# Fitting a minibinder to an OB-fold protein

A surface that mixes greasy side chains, charges and exposed backbone poses a chemical problem: a binder must cover the hydrocarbon without stranding polar groups away from water. This site, on a Zn-ribbon domain-containing OB-fold protein from Gammaproteobacteria, had all three. Nothing was measured in the lab; all structures and outcomes were computed.

Target sequence: MENSMETNYQEALEKGWAAPVAKDTFTFGEDGKPHFVASKCTHCGTAVFPAVLRCPNCFKADMTHTPLATGGELKSFTVVRQGSPDWKGDVPYIIAQVTTDDGVKILTQLLGCAPEQAEIGMRVETDVRPLFNDAEDRQVLGPVFIPA

Starting 93-residue minibinder: GKTVTLTLKRSDLRDGRLRATVRVVGLDDGGFDYYDILEVVDQVRRDVLREYKRVVGDPSDDDNLENFSFDAFIKELADNELEVTMTIKRLNQ

Each step made substitutions in the parent sequence, meaning the best binder so far.

## Step 1

Tyr34Met and Tyr35His changed the binder's first helix, and Ser69Tyr and Asp71Trp its third strand. The tyrosines had covered hydrophobic target residues, Asp71 had paired with target Arg81, and Ser69 had lacked a regular partner.

The predicted interaction suffered badly. The variant could not be placed reliably, leaving the cause unclear.

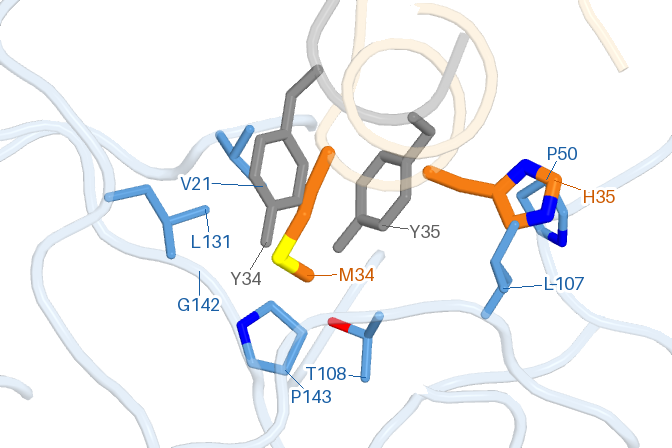
Tyr34Met and Tyr35His near target Val21, Pro50 and Leu131, with old side chains gray, new ones orange and target residues blue. In every panel, a dashed line is a polar contact in that particular model; the text counts only contacts that most of the models share.

## Step 2

Tyr34Lys replaced a ring that lay against target Val21, Trp87 and Leu131 and hydrogen-bonded to Gln109.

The computed verdict was a probable large impairment. No dependable binding geometry emerged, plausibly because lysine lacks the broad ring that had filled this patch.

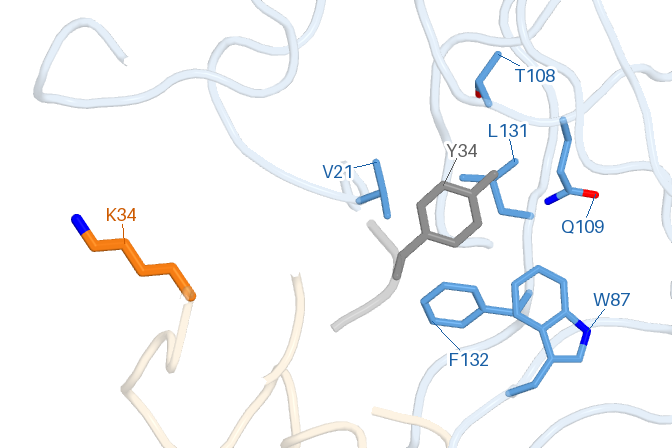
Tyr34Lys, overlaid on the parent's pose, near target Val21, Trp87 and Gln109.

## Step 3

Tyr34Val exchanged the same ring for a small, branched hydrocarbon.

Relative to the parent sequence, predicted binding was much weaker, and placement was uncertain. Greasiness alone seemed insufficient without tyrosine's reach, flat face or hydroxyl.

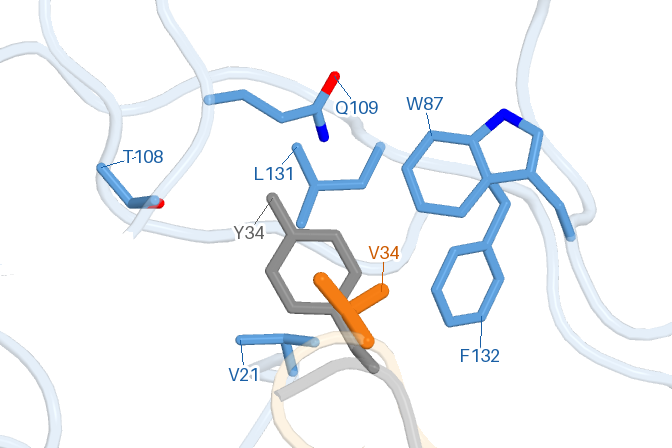
Tyr34Val near target Val21, Trp87 and Leu131.

## Step 4

Gly31Pro and Phe32Ile altered a binder loop beside target Asp86. Tyr35Asp replaced a ring touching target Val21, Ala22, Thr25, Phe49 and Pro50.

Together they sharply lowered predicted affinity, leaving no credible docking. A carboxylate may have been costly in that largely nonpolar patch, though it was never tested alone.

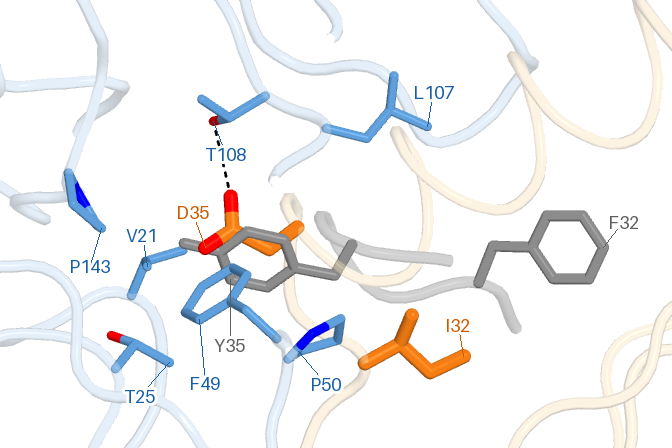
Tyr35Asp and Phe32Ile, with target Val21, Phe49 and Pro50.

## Step 5

Tyr34Asn came with Arg45Met, Asn67Ala and Phe68Val. On the binder's helix, Arg45 had hydrogen-bonded to target Ser76 and Thr78. Loop residue Asn67 had touched target Ile120, and Phe68 had grazed target Phe77 and Thr78.

The modelled interaction suffered. No trustworthy arrangement emerged, and losing Tyr34 was again a plausible cause.

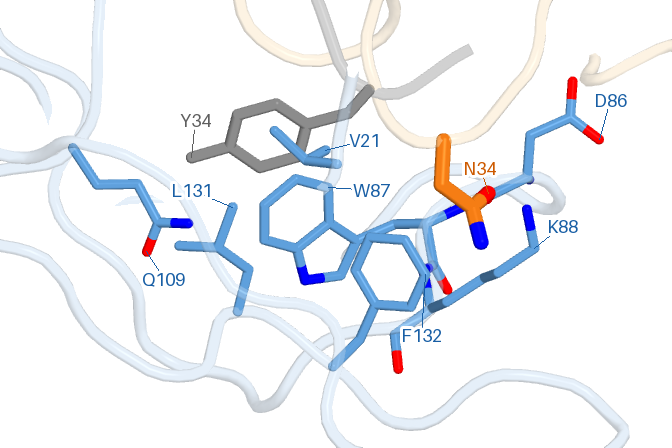
Tyr34Asn, overlaid on the parent's pose, near target Trp87 and Gln109.

## Step 6

Gly31Pro returned with Asp42Gln on the helix and Phe70Val on the third strand. Asp42 had rested against target Leu107, and Phe70 against target Thr78.

The prediction was a probable wash, so the parent sequence stayed. Both contacts survived, and Gln42 hydrogen-bonded to target Gln97, perhaps offset by losses such as Arg45's bond to target Ser76.

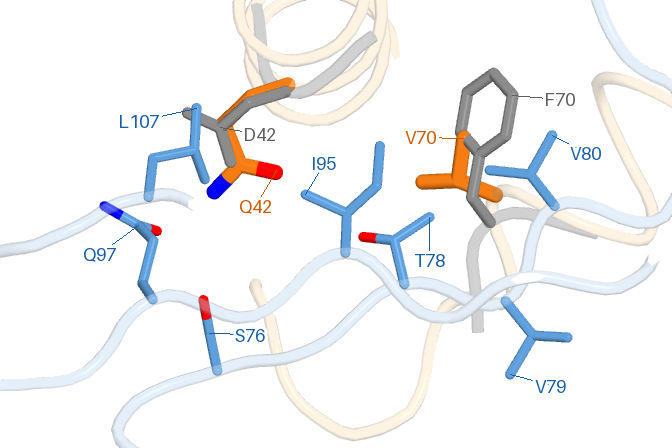
Asp42Gln and Phe70Val, with target Thr78, Gln97 and Leu107.

## Step 7

Leu38Phe and Arg45Glu changed the helix, and Phe73Ser the third strand. Leu38 had nestled among target Trp87, Ile95, Leu107 and Thr108, Arg45 had bonded to target Ser76 and Thr78, and Phe73 had made no lasting contact.

Relative to the parent sequence, predicted binding was much stronger, and all three were carried forward. The binder shifted: Phe38 also reached target Gln109, Glu45 bonded to target Thr78, and Asp42 formed a salt bridge with target Lys105, while Phe32 released target Asp86. Fuller packing by the new ring may have helped, but the credit could not be divided.

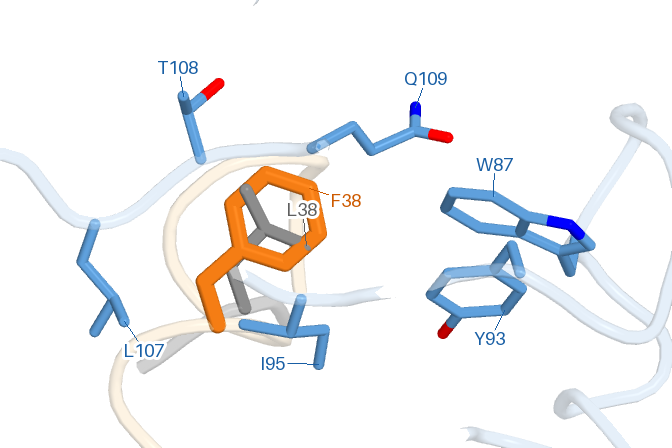
Leu38Phe among target Trp87, Ile95, Leu107 and Gln109.

## Step 8

Gly31Pro was tried alone, at a loop position now lacking any persistent target contact.

It raised predicted affinity and was kept. Proline found no partner either, so contacts did not explain the gain. It may have stiffened the loop, a benefit perhaps masked or absent in the earlier combinations.

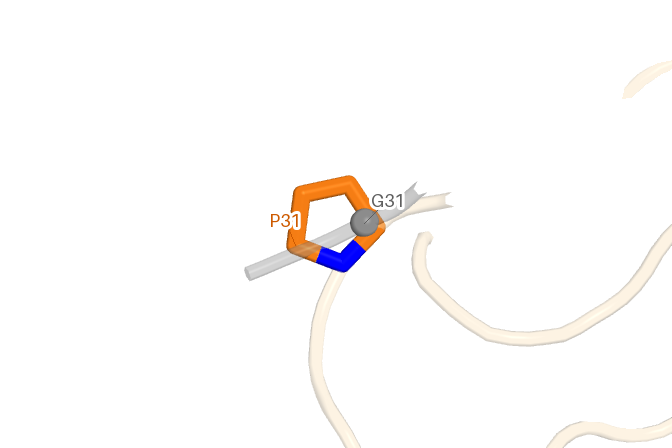
Gly31Pro, with no target residue close enough to draw.

## Step 9

Leu6Thr changed a residue in the binder's first strand, outside the interface.

The predicted interaction was essentially unaffected, and leucine stayed. Threonine also sat apart from the target, which probably explained the indifference.

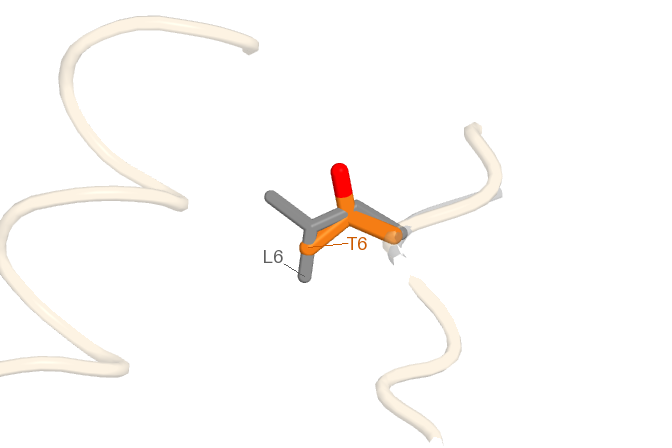
Leu6Thr, with no target residue within drawing range.

## Step 10

Glu45Gln and Arg46Val changed helix residues beside target Thr78 and Gln97, while Phe70Gly and Ile74Phe changed the third strand. Phe70 had covered target Thr78, and Ile74 target Val80, Gly83 and Ser84.

The computed result was a probable severe impairment. Gln45 and Phe74 retained their predecessors' contacts, while Gly70 made backbone hydrogen bonds but lost side-chain packing. That loss, or glycine's flexibility in a strand, may have contributed.

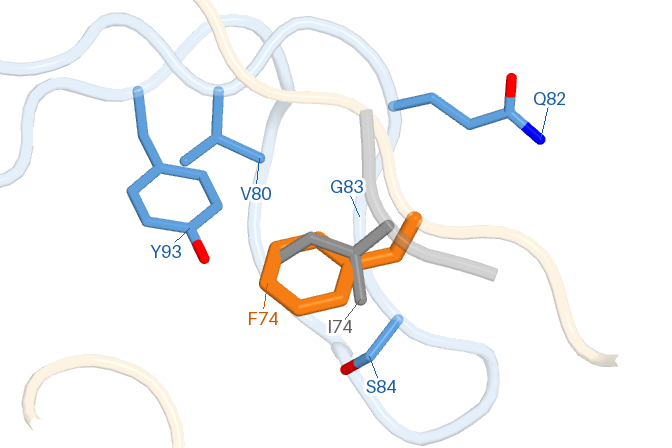
Ile74Phe near target Val80, Gln82 and Ser84.

## Step 11

Asp42His and Arg46Tyr on the helix accompanied Glu76Lys and Lys89Arg on the strands. Asp42 had touched target Leu107, Arg46 had brushed target Gln97, and Glu76 had sat against target Pro85, near negatively charged Asp86. Lys89 lay outside the interface.

Relative to the parent sequence, modelled binding was stronger, and all four were adopted. Lys76 formed a salt bridge with target Asp86, while His42 added packing against target Gln97 and Lys105 and hydrogen-bonded to the latter. Neither Tyr46 nor Arg89 engaged the target consistently. Turning repulsion into attraction likely helped, though histidine could also have mattered.

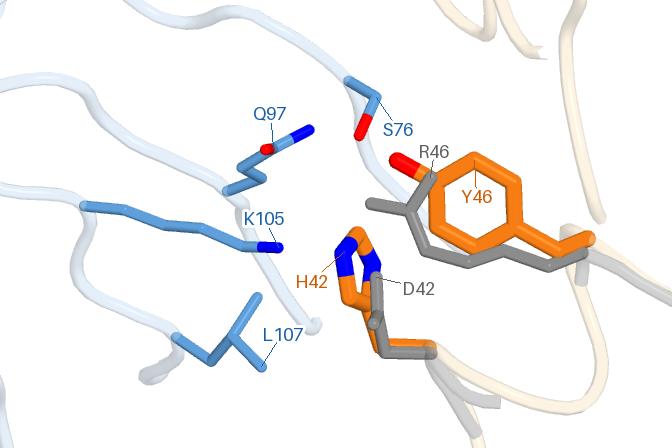
Asp42His and Arg46Tyr, with target Gln97, Lys105 and Leu107.

## Step 12

Tyr35Val and Phe38His replaced the helix rings facing target Phe49 and Ile95, respectively. Ser73Leu changed a strand residue that skimmed target Gln82.

The trio greatly lowered expected affinity. No reliable complex emerged, possibly because two neighbouring hydrophobic contacts were disturbed at once.

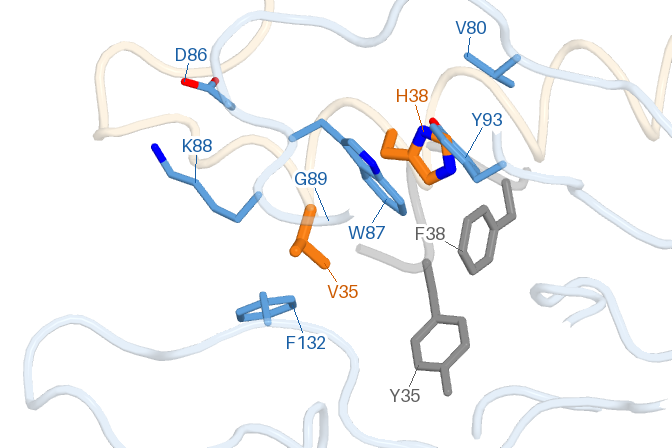
Tyr35Val and Phe38His, overlaid on the parent's pose, with target Val80, Trp87 and Tyr93.

## Step 13

Phe38Tyr added a hydroxyl to the ring beside target Trp87, Glu45Arg reversed the charge facing target Thr78, and Ala72Leu enlarged a strand residue whose backbone paired with target Val79 and Arg81.

The predicted interaction suffered heavily. Tyr38 and Arg45 gained hydrogen bonds and Leu72 gained packing, but binder positions 34 and 38 both lost target Trp87. The additions apparently could not repay the disrupted aromatic cluster.

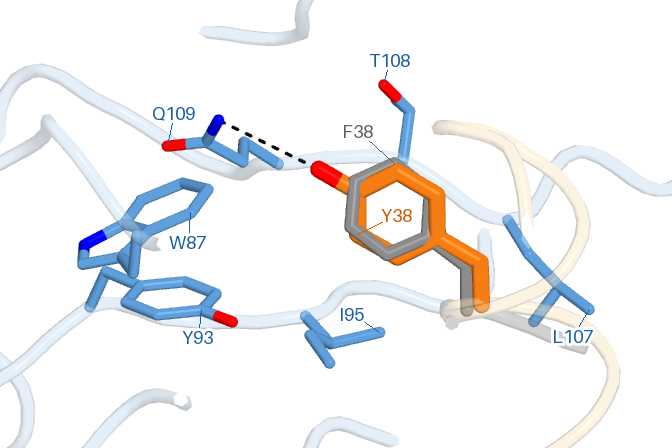
Phe38Tyr among target Trp87, Ile95 and Gln109.

## Step 14

Tyr35His changed the ring beside target Phe49 and Pro50. On the third strand, Ile74Thr replaced a neighbour of target Val80, and Lys76Ile the partner of target Asp86.

The prediction was a probable impairment. His35 touched only target Phe49, Thr74 kept its backbone bonds but lost packing, and Ile76 met target Ser84 with no salt bridge. The strand losses may have mattered, as may Phe38's separation from target Trp87.

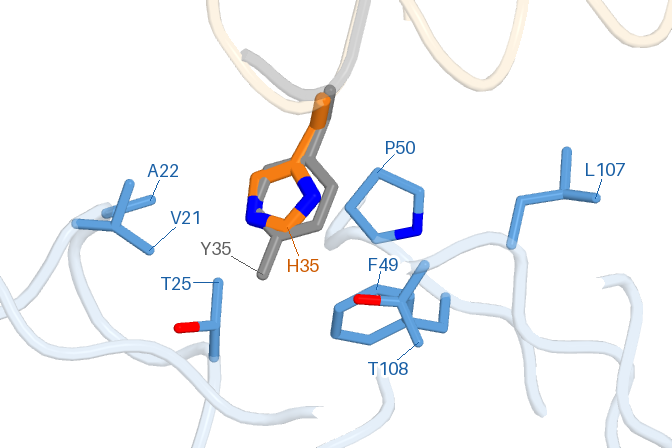
Tyr35His near target Val21, Phe49 and Pro50.

## Step 15

Val41Ala trimmed a helix residue touching target Thr78 and Ile95, Leu65Tyr enlarged a loop residue against target Ser76, and Lys76Met removed the charge facing target Asp86.

Relative to the parent sequence, predicted binding was weaker. Tyr65 held its contact, but Ala41 lost target Thr78, and salt bridges to target Asp86 and Lys75 disappeared. Either kind of loss could have been responsible.

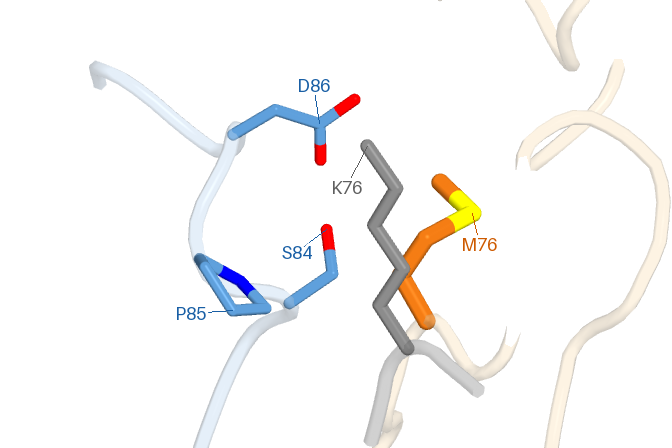
Lys76Met beside target Ser84, Pro85 and Asp86.

## Step 16

Tyr35Trp, Ile74Trp and Lys76Tyr put bulky aromatics at positions that had contacted target Phe49, Val80 and Asp86, respectively.

They lowered computed affinity steeply. Trp35 traded target Val21 and Ala22 for Thr108 and Pro143, and Tyr76 could not keep the salt bridge. Trp74 reached target Trp87 while Phe38 lost it, suggesting that the added bulk disturbed the fit.

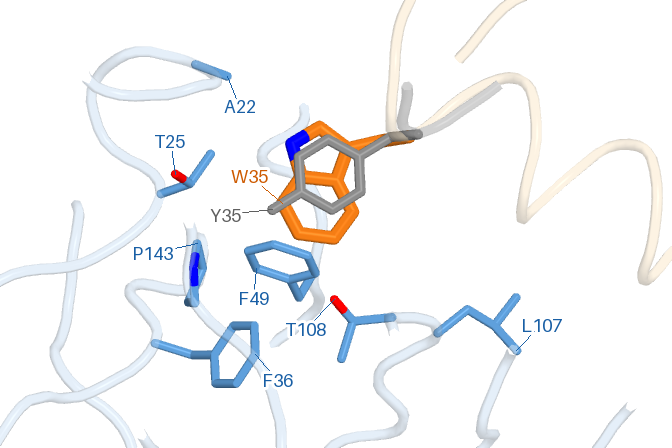
Tyr35Trp near target Phe49, Thr108 and Pro143.

## Step 17

Tyr35His alone replaced the ring spanning target Val21, Ala22, Thr25, Phe49 and Pro50.

The predicted interaction was about unchanged, and tyrosine stayed. His35 retained only target Phe49, suggesting that the other contacts were dispensable and that step 14's decline involved its strand substitutions.

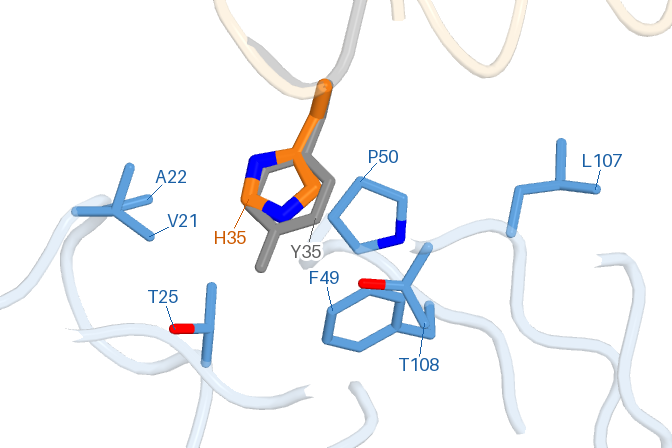
Tyr35His with target Ala22, Thr25 and Phe49.

## What the target wanted

The best design came from step 11 and was predicted to bind far better than the start. It carried Gly31Pro, Leu38Phe, Asp42His, Arg45Glu, Arg46Tyr, Phe73Ser, Glu76Lys and Lys89Arg.

Final sequence: GKTVTLTLKRSDLRDGRLRATVRVVGLDDGPFDYYDIFEVVHQVEYDVLREYKRVVGDPSDDDNLENFSFDASIKKLADNELEVTMTIRRLNQ

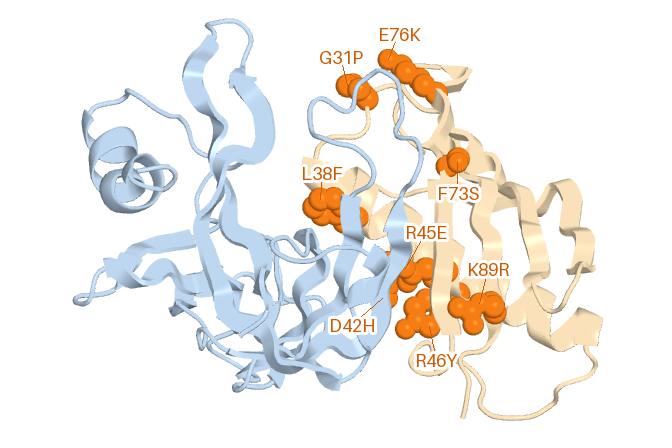
The final complex, with the target pale blue, the binder pale orange and substituted side chains as orange spheres.

The predictions favored a binder helix presenting Tyr34 and Phe38 to the hydrophobic patch around target Trp87, with Val41 alongside and proline in the preceding loop. Position 35 accepted tyrosine or histidine. Farther along, polar His42 and Glu45 supplied hydrogen bonds to target Lys105 and Thr78, though neither was tested alone.

They also favored a binder strand pairing through positions 70, 72 and 74 with the target backbone from Val79 to Ser84. Judging from combined substitutions, it was best served by hydrophobic side chains at 70 and 74 and a positive charge at 76, facing target Asp86.

The predictions argued against replacing Tyr34 and, more tentatively, against aspartate at 35, polar rings at 38, glycine at 70, larger rings at 74 and neutral residues at 76. Extra hydrogen bonds appeared to be a poor trade for losing the helix's packing against target Trp87.